Designing a nanobody against Aeromicrobium ribonuclease H

How can one protein surface cover both exposed hydrocarbon and exposed charge? This site on Aeromicrobium ribonuclease H set leucines and alanines, many of them in helices, beside an acidic loop. Burying nonpolar groups generally pays, while burying a charge without a partner costs energy.

The target sequence: MTLARTHTAVLELGGAIVVGTDGSCVTNPGPTGWAYVADDGTSACGGLLQGTNNIGELLAVENALRDFADRPLVIQADSSYTIGCSTTWAGGWARNGWRNSKKEIVANVEIVQAIYALMQARRDTGAPVFFQKVKAHLTDLTVWPLNVAADALAGQASARAARGDVTEVRTTGLLSGTNG

The starting nanobody: QVQLQESGGGLVQAGGSLRLSCAASGNGFVILKMGWYRQAPGKERELVASITLSLRTKYADSVKGRFTISRDNAKNTVYLQMNSLKPEDTAVYYCAAIVIRLGPRRSSDSLLAHYWGQGTQVTVSS

Predicted starting complex, target first:
């Protein structure tokens, strides 16, 4: 099973990483940013000229799953919608042609399908993932610092998107001048 | 801003032990990753050990089983316990950290910053 039972089960594995994720929107809908920040200092962000809060949150999860595809992974997210799309709902939607109970194509289906494919691919690597539900505080770094940082970075990305700049920016967790 | 202050270096006989400490001071930051690097004369600086916010560790092959990195998040301090020291461990040891600094939301200020300590000499005599 790709989903781990606990946060601890993932962290016991070699090479594990913890990643906070978030999205931000100048107006909803409107210019949108997404970001992740990992516990080793790795980060990424990007934007859309037009999106929603939900799209930003889904994109952050998609990029974390993609960028850490072969590592045991804890994803911290503060959105029940995003966690549901990434875990419990997608299997049923895939069996039902990606339609909800009203027989309509599910919202944000392209991103949800990408997340589903990334989750399925982890079966081949054996790298489990755990989704940890969190509530981020914008200024309180003592509780969920990765999600606080991801929220701030996503906000910076949405502000750039409002000016027409949706460039993705990725940083490594390597310290300057080092191999590790 | 954040300042890193190292301590614990010195001269020790082969087979002995030292414990290095690095304390981070300042306000408004969280340390994501902290590590120890070393540089011997004429050599490139190399990673010795690192530890993340979630306490995941990484070690250079040359020190595995002899060195242990740990951190005390309440004190913003990282430790390197060095046992069974060898003359080839002789180097300047540097503390380094990747931190989050929280600025105004939607600010262009960098959220992630890297800091280095001044270095502390470790000398292992035979």
């Amino acid at each position: 099973m790709t989903l781990a039972r606990t946060h601890t089960a993932v962290l016991e594995l070699g090479g594990a990483i913890v990643v906070g994720t978030d999205g931000s929107c100048v107006t909803n809908p409107g210019p949108t940013g997404w970001a992740y920040v990992a516990d080793d200092g790795t980060s990424a962000c990007g934007g859309l000229l037009q999106g929603t809060n939900n799209i930003g949150e889904l994109l952050a999860v998609e990029n974390a799953l993609r960028d850490f595809a072969d590592r045991p992974l804890v994803i911290q997210a503060d959105s029940s919608y995003t966690i549901g799309c990434s875990t419990t709902w997608a299997g049923g939607w895939a069996r039902n042609g990606w339609r909800n109970s009203k027989k309509e194509i599910v919202a944000n289906v392209e991103i949800v399908q990408a997340i589903y494919a990334l989750m399925q691919a982890r079966r081949d690597t054996g790298a489990p993932v755990f989704f940890q539900k969190v509530k981020a505080h914008l200024t309180d770094l003592t509780v969920w610092p990765l999600n606080v940082a991801a929220d701030a970075l996503a906000g910076q990305a949405s502000a750039r998107a409002a000016r027409g700049d949706v460039t993705e920016v990725r940083t490594t967790g390597l310290l300057s001048g080092t191999n590790g | 801003q954040v300042q890193l202050q190292e301590s614990g270096g010195g001269l020790v006989q082969a087979g002995g032990s030292l414990r290095l400490s690095c304390a981070a001071s300042g306000n408004g930051f969280v340390i994501l990753k902290m590590g120890w690097y070393r540089q011997a004369p004429g050599k490139e600086r190399e990673l010795v050990a690192s530890i993340t916010l979630s306490l995941r560790t990484k070690y250079a092959d040359s020190v595995k089983g002899r060195f242990t990195i740990s951190r005390d998040n309440a004190k913003n301090t990282v430790y390197l316990q060095m046992n069974s020291l060898k003359p080839e461990d002789t180097a300047v040891y540097y503390c380094a950290a990747i931190v989050i600094r929280l600025g105004p939301r939607r600010s262009s200020d960098s959220l992630l910053a890297h800091y280095w300590g001044q270095g502390t000499q470790v000398t292992v005599s035979s």

All structures and binding effects here were computed, not measured, and may be mistaken. Each mutant was built on and compared with the template, the best design up to then. Mutated residues always belong to the nanobody, numbered sequentially along its chain, and the partners they touch belong to the target.

1. T52R/I100L changed Thr52, which rested on the target's Asp39 and Asp40, and Ile100, which lay against Pro145 and Ala149. The mutant ranked far worse. The model could not place it reliably, so although arginine might seem to suit two aspartates, neither mutation could be judged alone.

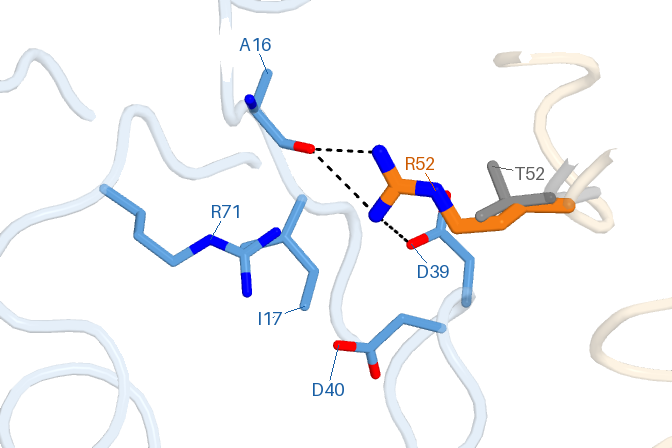
T52R near the target's Asp39 and Asp40, with the old side chain gray, the new one orange and target residues blue. These views use one predicted model apiece and draw its polar contacts as dashes; the discussion ignores those that don't recur across predictions.

2. I100V alone trimmed one carbon from the side chain touching Pro145 and Ala149. Predicted affinity increased, and this became the template. Val100 retained only Ala149, while the nanobody's Leu111 gained contact with Gln156. The shorter side chain may have let CDR3 settle more comfortably against the helical surface.

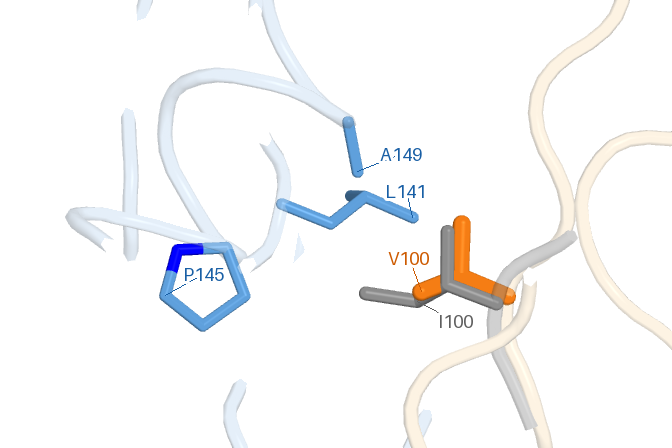
I100V with the target's Leu141, Pro145 and Ala149.

3. A97Y put a large ring in place of an alanine that only grazed Leu175. By the model, the mutant was much less likely to bind. No dependable complex emerged; perhaps tyrosine crowded the base of CDR3.

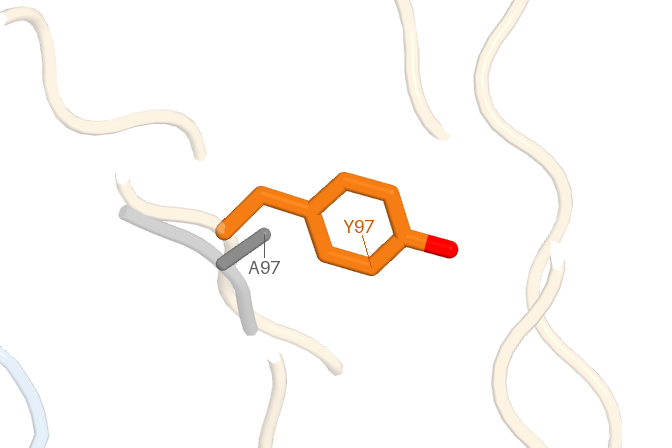
A97Y, with no target residue near enough to draw.

4. S108Y/L111Y/L112H introduced three rings. Leu111 had covered Ala152, Leu153 and Gln156, whereas Ser108 just brushed Gln156 and Leu112 skimmed Gly41, Ser43 and Thr171. Predicted affinity fell sharply. The binding geometry became uncertain, possibly from the combined bulk.

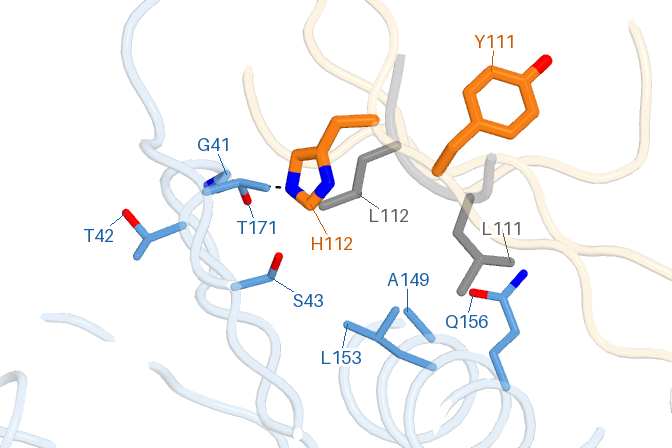
L111Y and L112H among the target's Gly41, Ser43, Ala149, Leu153 and Gln156.

5. R56S/L111V shortened Arg56, which hydrogen-bonded to the backbones of Leu11 and Leu13 and touched Ala16, and Leu111, which sat on Ala152, Leu153 and Gln156. The pair was expected to enhance affinity greatly and was carried forward. Ser56 hardly reached Ala16, but Val111 fitted against Ala149, Ala152 and Leu153. Elsewhere, the nanobody's Leu32 moved from Gly41 to Leu146, Val100 reached Leu141, Arg106 formed a salt bridge with Asp151, and Leu53 lost its packing. Smaller side chains plausibly allowed a better seating, though neither mutation was tested separately.

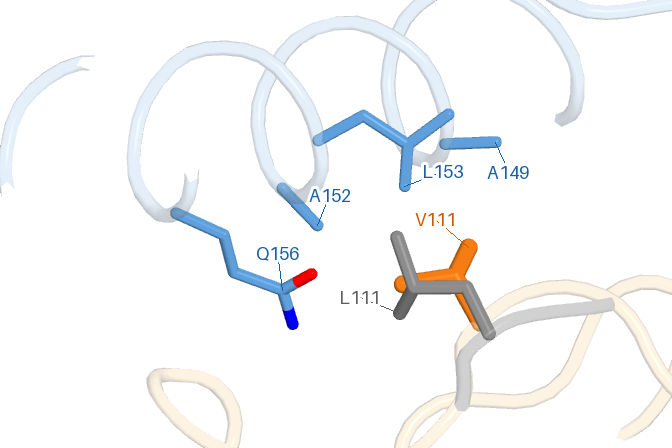
L111V against the target's Ala149, Ala152, Leu153 and Gln156.

6. V30S/S54N/L102D altered Val30 on Leu141 and Pro145, Ser54 with its hydrogen bond to Asp39, and Leu102 on Val148. The result ranked far below the template. Ser30 kept its partners and Asn54 added Val18, but Asp102 lay against Leu141, and the nanobody's Arg106 lost a backbone hydrogen bond to Gln156. Polar groups on nonpolar surface probably cost more to strip of water than they returned.

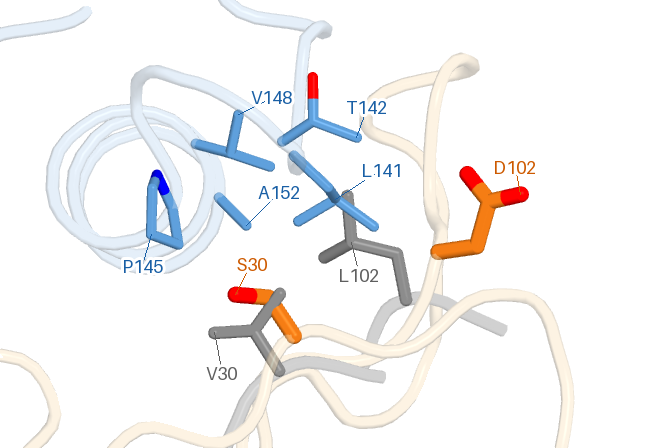
V30S and L102D near the target's Leu141, Pro145 and Val148.

7. K33Y replaced a lysine that leaned on Asp40 and hydrogen-bonded to the Gly173 backbone. This was expected to reduce affinity. Tyr33 still touched Asp40 but lost the bond, and the nanobody's Tyr37 left Leu175. Removing a positive charge beside an acidic loop was a likely cause.

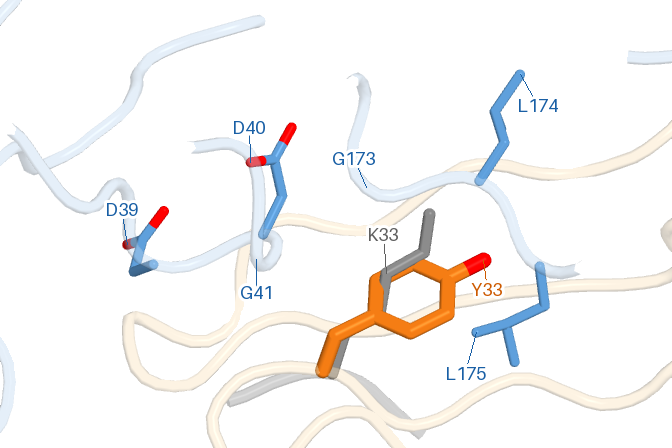
K33Y with the target's Asp39, Asp40, Gly173 and Leu175.

8. V30M/T52H enlarged Val30, which contacted Leu141 and Pro145, and Thr52, which contacted Asp39 and Asp40. Binding became far less likely in the model, which found no convincing arrangement. Either position may have been short of room.

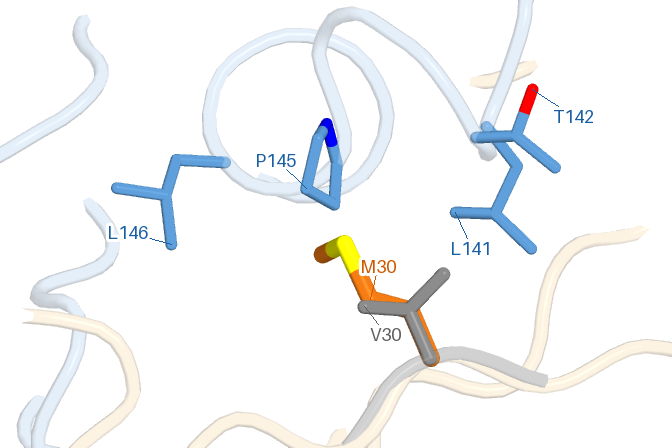
V30M, overlaid on the template's pose, near the target's Leu141, Pro145 and Leu146.

9. L32R swapped a leucine nestled against Leu146 for arginine. A large drop in predicted affinity followed, with no trustworthy structure to inspect. A long, charged side chain presumably made a poor substitute at a leucine-to-leucine contact.

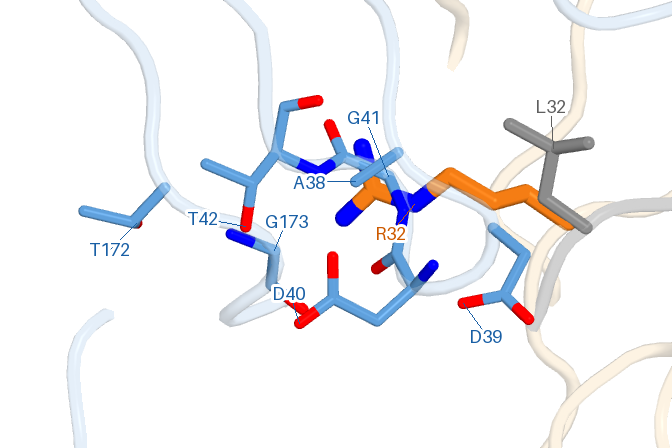
L32R, overlaid on the template's pose, near the target's Asp39, Asp40 and Gly41.

10. V111R placed arginine where valine met Ala149, Ala152 and Leu153. It ranked much worse. The nanobody shifted, Arg111 found no lasting partner, Val100 left Leu141, and Arg106 lost both Asp151 and Gln156. This nonpolar patch apparently could not accommodate so large a charged group.

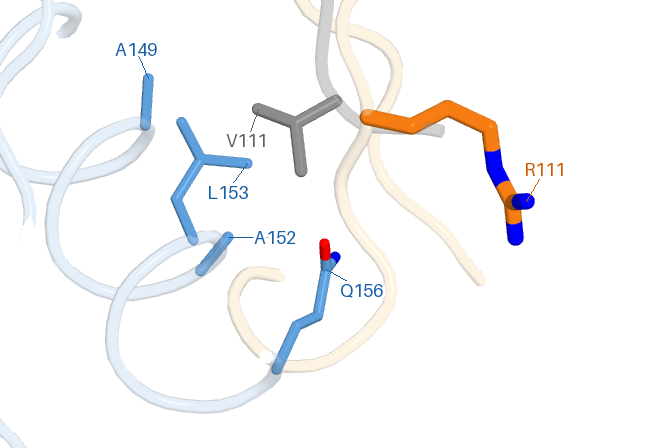
V111R by the target's Ala149, Ala152, Leu153 and Gln156.

11. S107G removed the side chain of a serine that had only fleeting contact with Gln156. Predicted affinity decreased. Gly107 held no stable contact, and the neighboring Arg106 lost its salt bridge to Asp151, suggesting that glycine loosened the loop.

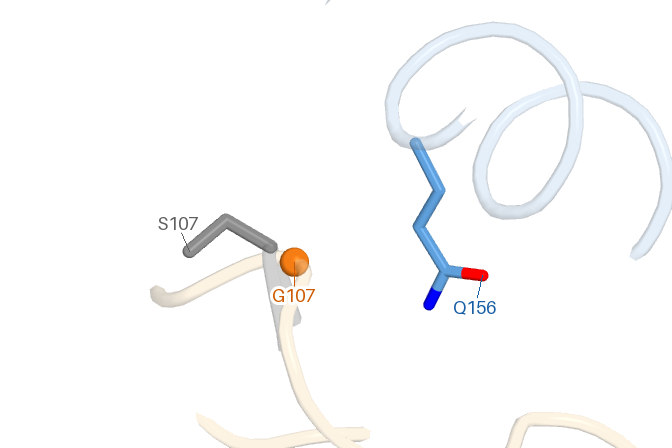
S107G beside the target's Gln156.

12. K58Y/D109E changed Lys58, which had no regular partner, and Asp109, whose backbone hydrogen-bonded to Gln156. The model rated this mutant less likely to bind. Tyr58 remained unengaged and Glu109 kept the bond, so the contacts offered no explanation.

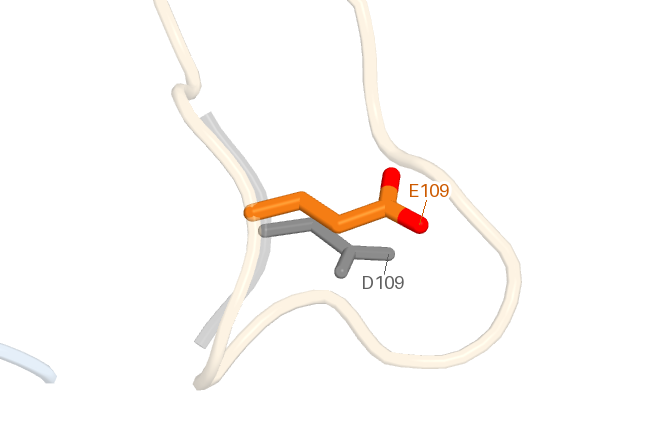
D109E, with no target residue within drawing range.

13. S54D/Y59H/L112M involved Ser54, hydrogen-bonded to Asp39, the noncontacting Tyr59, and Leu112, which rested on Val37. The trio was expected to reduce affinity severely. Its position on the target was unresolved. Repulsion between the new Asp54 and the target's Asp39 was plausible but was not isolated.

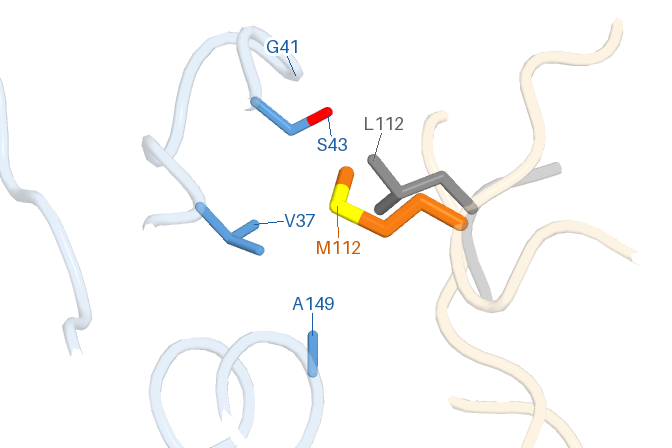
L112M near the target's Val37, Gly41, Ser43 and Ala149.

14. L53F/L102Y made two leucines aromatic: Leu53, marginally touching Asp39 and Pro145, and Leu102, lying on Val148. The ranking dropped steeply. Phe53 met Pro145, and Tyr102 lay on Leu141 and hydrogen-bonded to its backbone. However, the nanobody's Val111 lost Leu153, and Arg106 lost Asp151 and Gln156. The rings may have won local contacts by displacing the rest of CDR3.

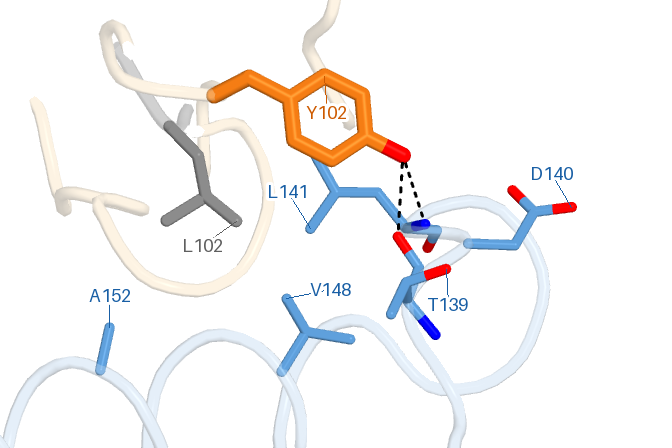
L102Y near the target's Leu141, Val148 and Ala152.

15. K33R/V100I/V111P varied Lys33 at Asp40 and Gly173, Val100 on Leu141 and Ala149, and Val111 on Ala149, Ala152 and Leu153. Predicted affinity was essentially unchanged, and the template stayed. Arg33 kept only Asp40, Ile100 covered Pro145, Leu146 and Ala149, and Pro111 preserved valine's partners. New packing may have offset the lost polar contacts, which included the salt bridge from the nanobody's Arg106.

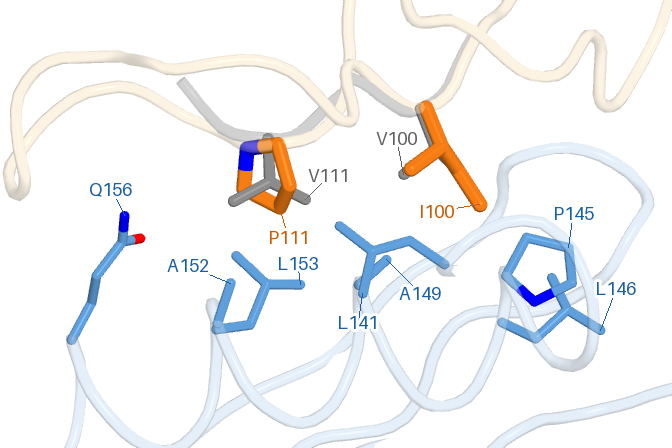
V100I and V111P along the target's Pro145, Leu146, Ala149, Ala152 and Leu153.

16. G28W/L32D replaced Gly28, which scarcely touched Leu141, and Leu32, which packed against Leu146. The mutant ranked far worse and yielded no credible complex. As with L32R, charge at position 32 was a suspect, though tryptophan could also have distorted CDR1.

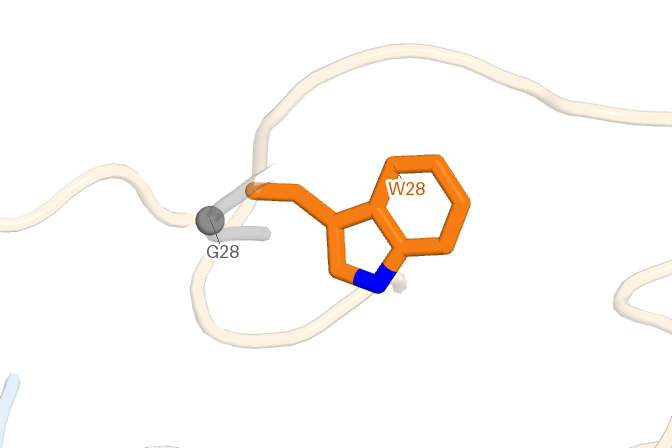
G28W, overlaid on the template's pose, with no target residue close enough to show.

17. S54F/D109L/A113E changed Ser54, hydrogen-bonded to Asp39, Asp109, bonded through its backbone to Gln156, and Ala113, which had no consistent partner. The combination was expected to enhance affinity and became the template. Phe54 spread over Leu11, Val18 and Asp39 and bonded to Asp39 through its backbone, while the nanobody's Thr52 gained a hydrogen bond to the same aspartate. Leu109 kept its backbone bond, and Glu113 stayed unengaged. The ring's nonpolar burial was the likeliest benefit, although the three were only tested together.

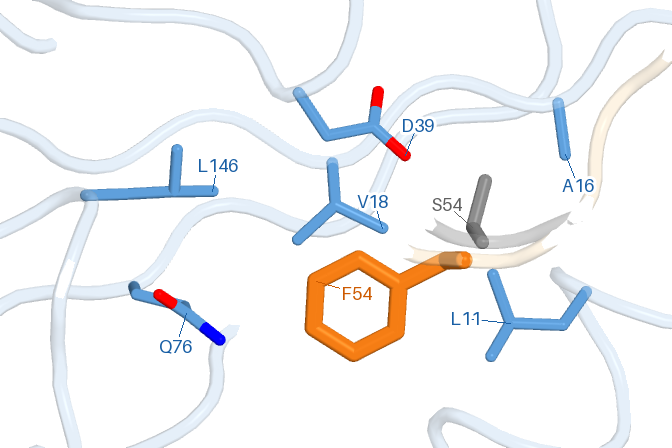
S54F among the target's Leu11, Val18 and Asp39.

That mutant was the best overall. Carrying S54F/R56S/I100V/D109L/L111V/A113E, it ranked far above the starting design and had a confidently predicted interface.

The final nanobody: QVQLQESGGGLVQAGGSLRLSCAASGNGFVILKMGWYRQAPGKERELVASITLFLSTKYADSVKGRFTISRDNAKNTVYLQMNSLKPEDTAVYYCAAIVVRLGPRRSSLSVLEHYWGQGTQVTVSS

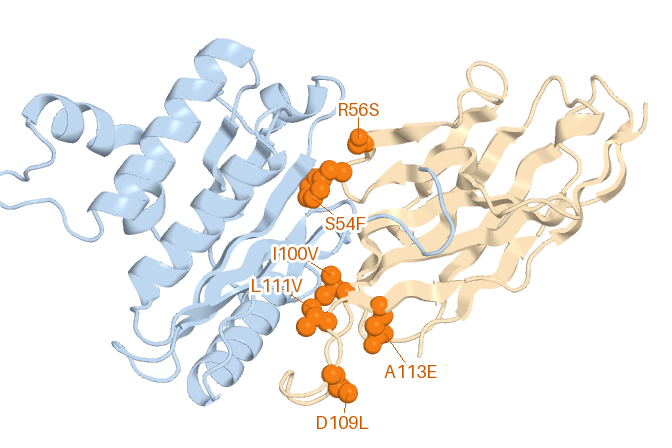
The final complex, with the target pale blue, the nanobody pale orange and the mutated side chains as orange spheres.

Along the target's helical surface, the predictions favored compact, nonpolar side chains: Val100 on Leu141 and Ala149, Val111 on Ala149, Ala152 and Leu153, Leu102 on Val148, Val30 on Leu141 and Pro145, and Leu32 on Leu146. The nanobody's Tyr37, Ala96, Ile98, His114 and Trp116 gathered around the target's Leu175.

At the acidic loop, the preferred design kept positive Lys33 by Asp40 and small, polar Thr52 by Asp39, with Phe54 reaching Leu11 and Val18. It also paired the nanobody's Arg106 with Asp151, probably supported by Ser107. The predictions argued against arginine at nanobody positions 32 and 111, tyrosine at 33 and 97, and glycine at 107. Less certainly, because those mutations came in groups, they disfavored bulk at 52 and aspartate at 32, 54 or 102.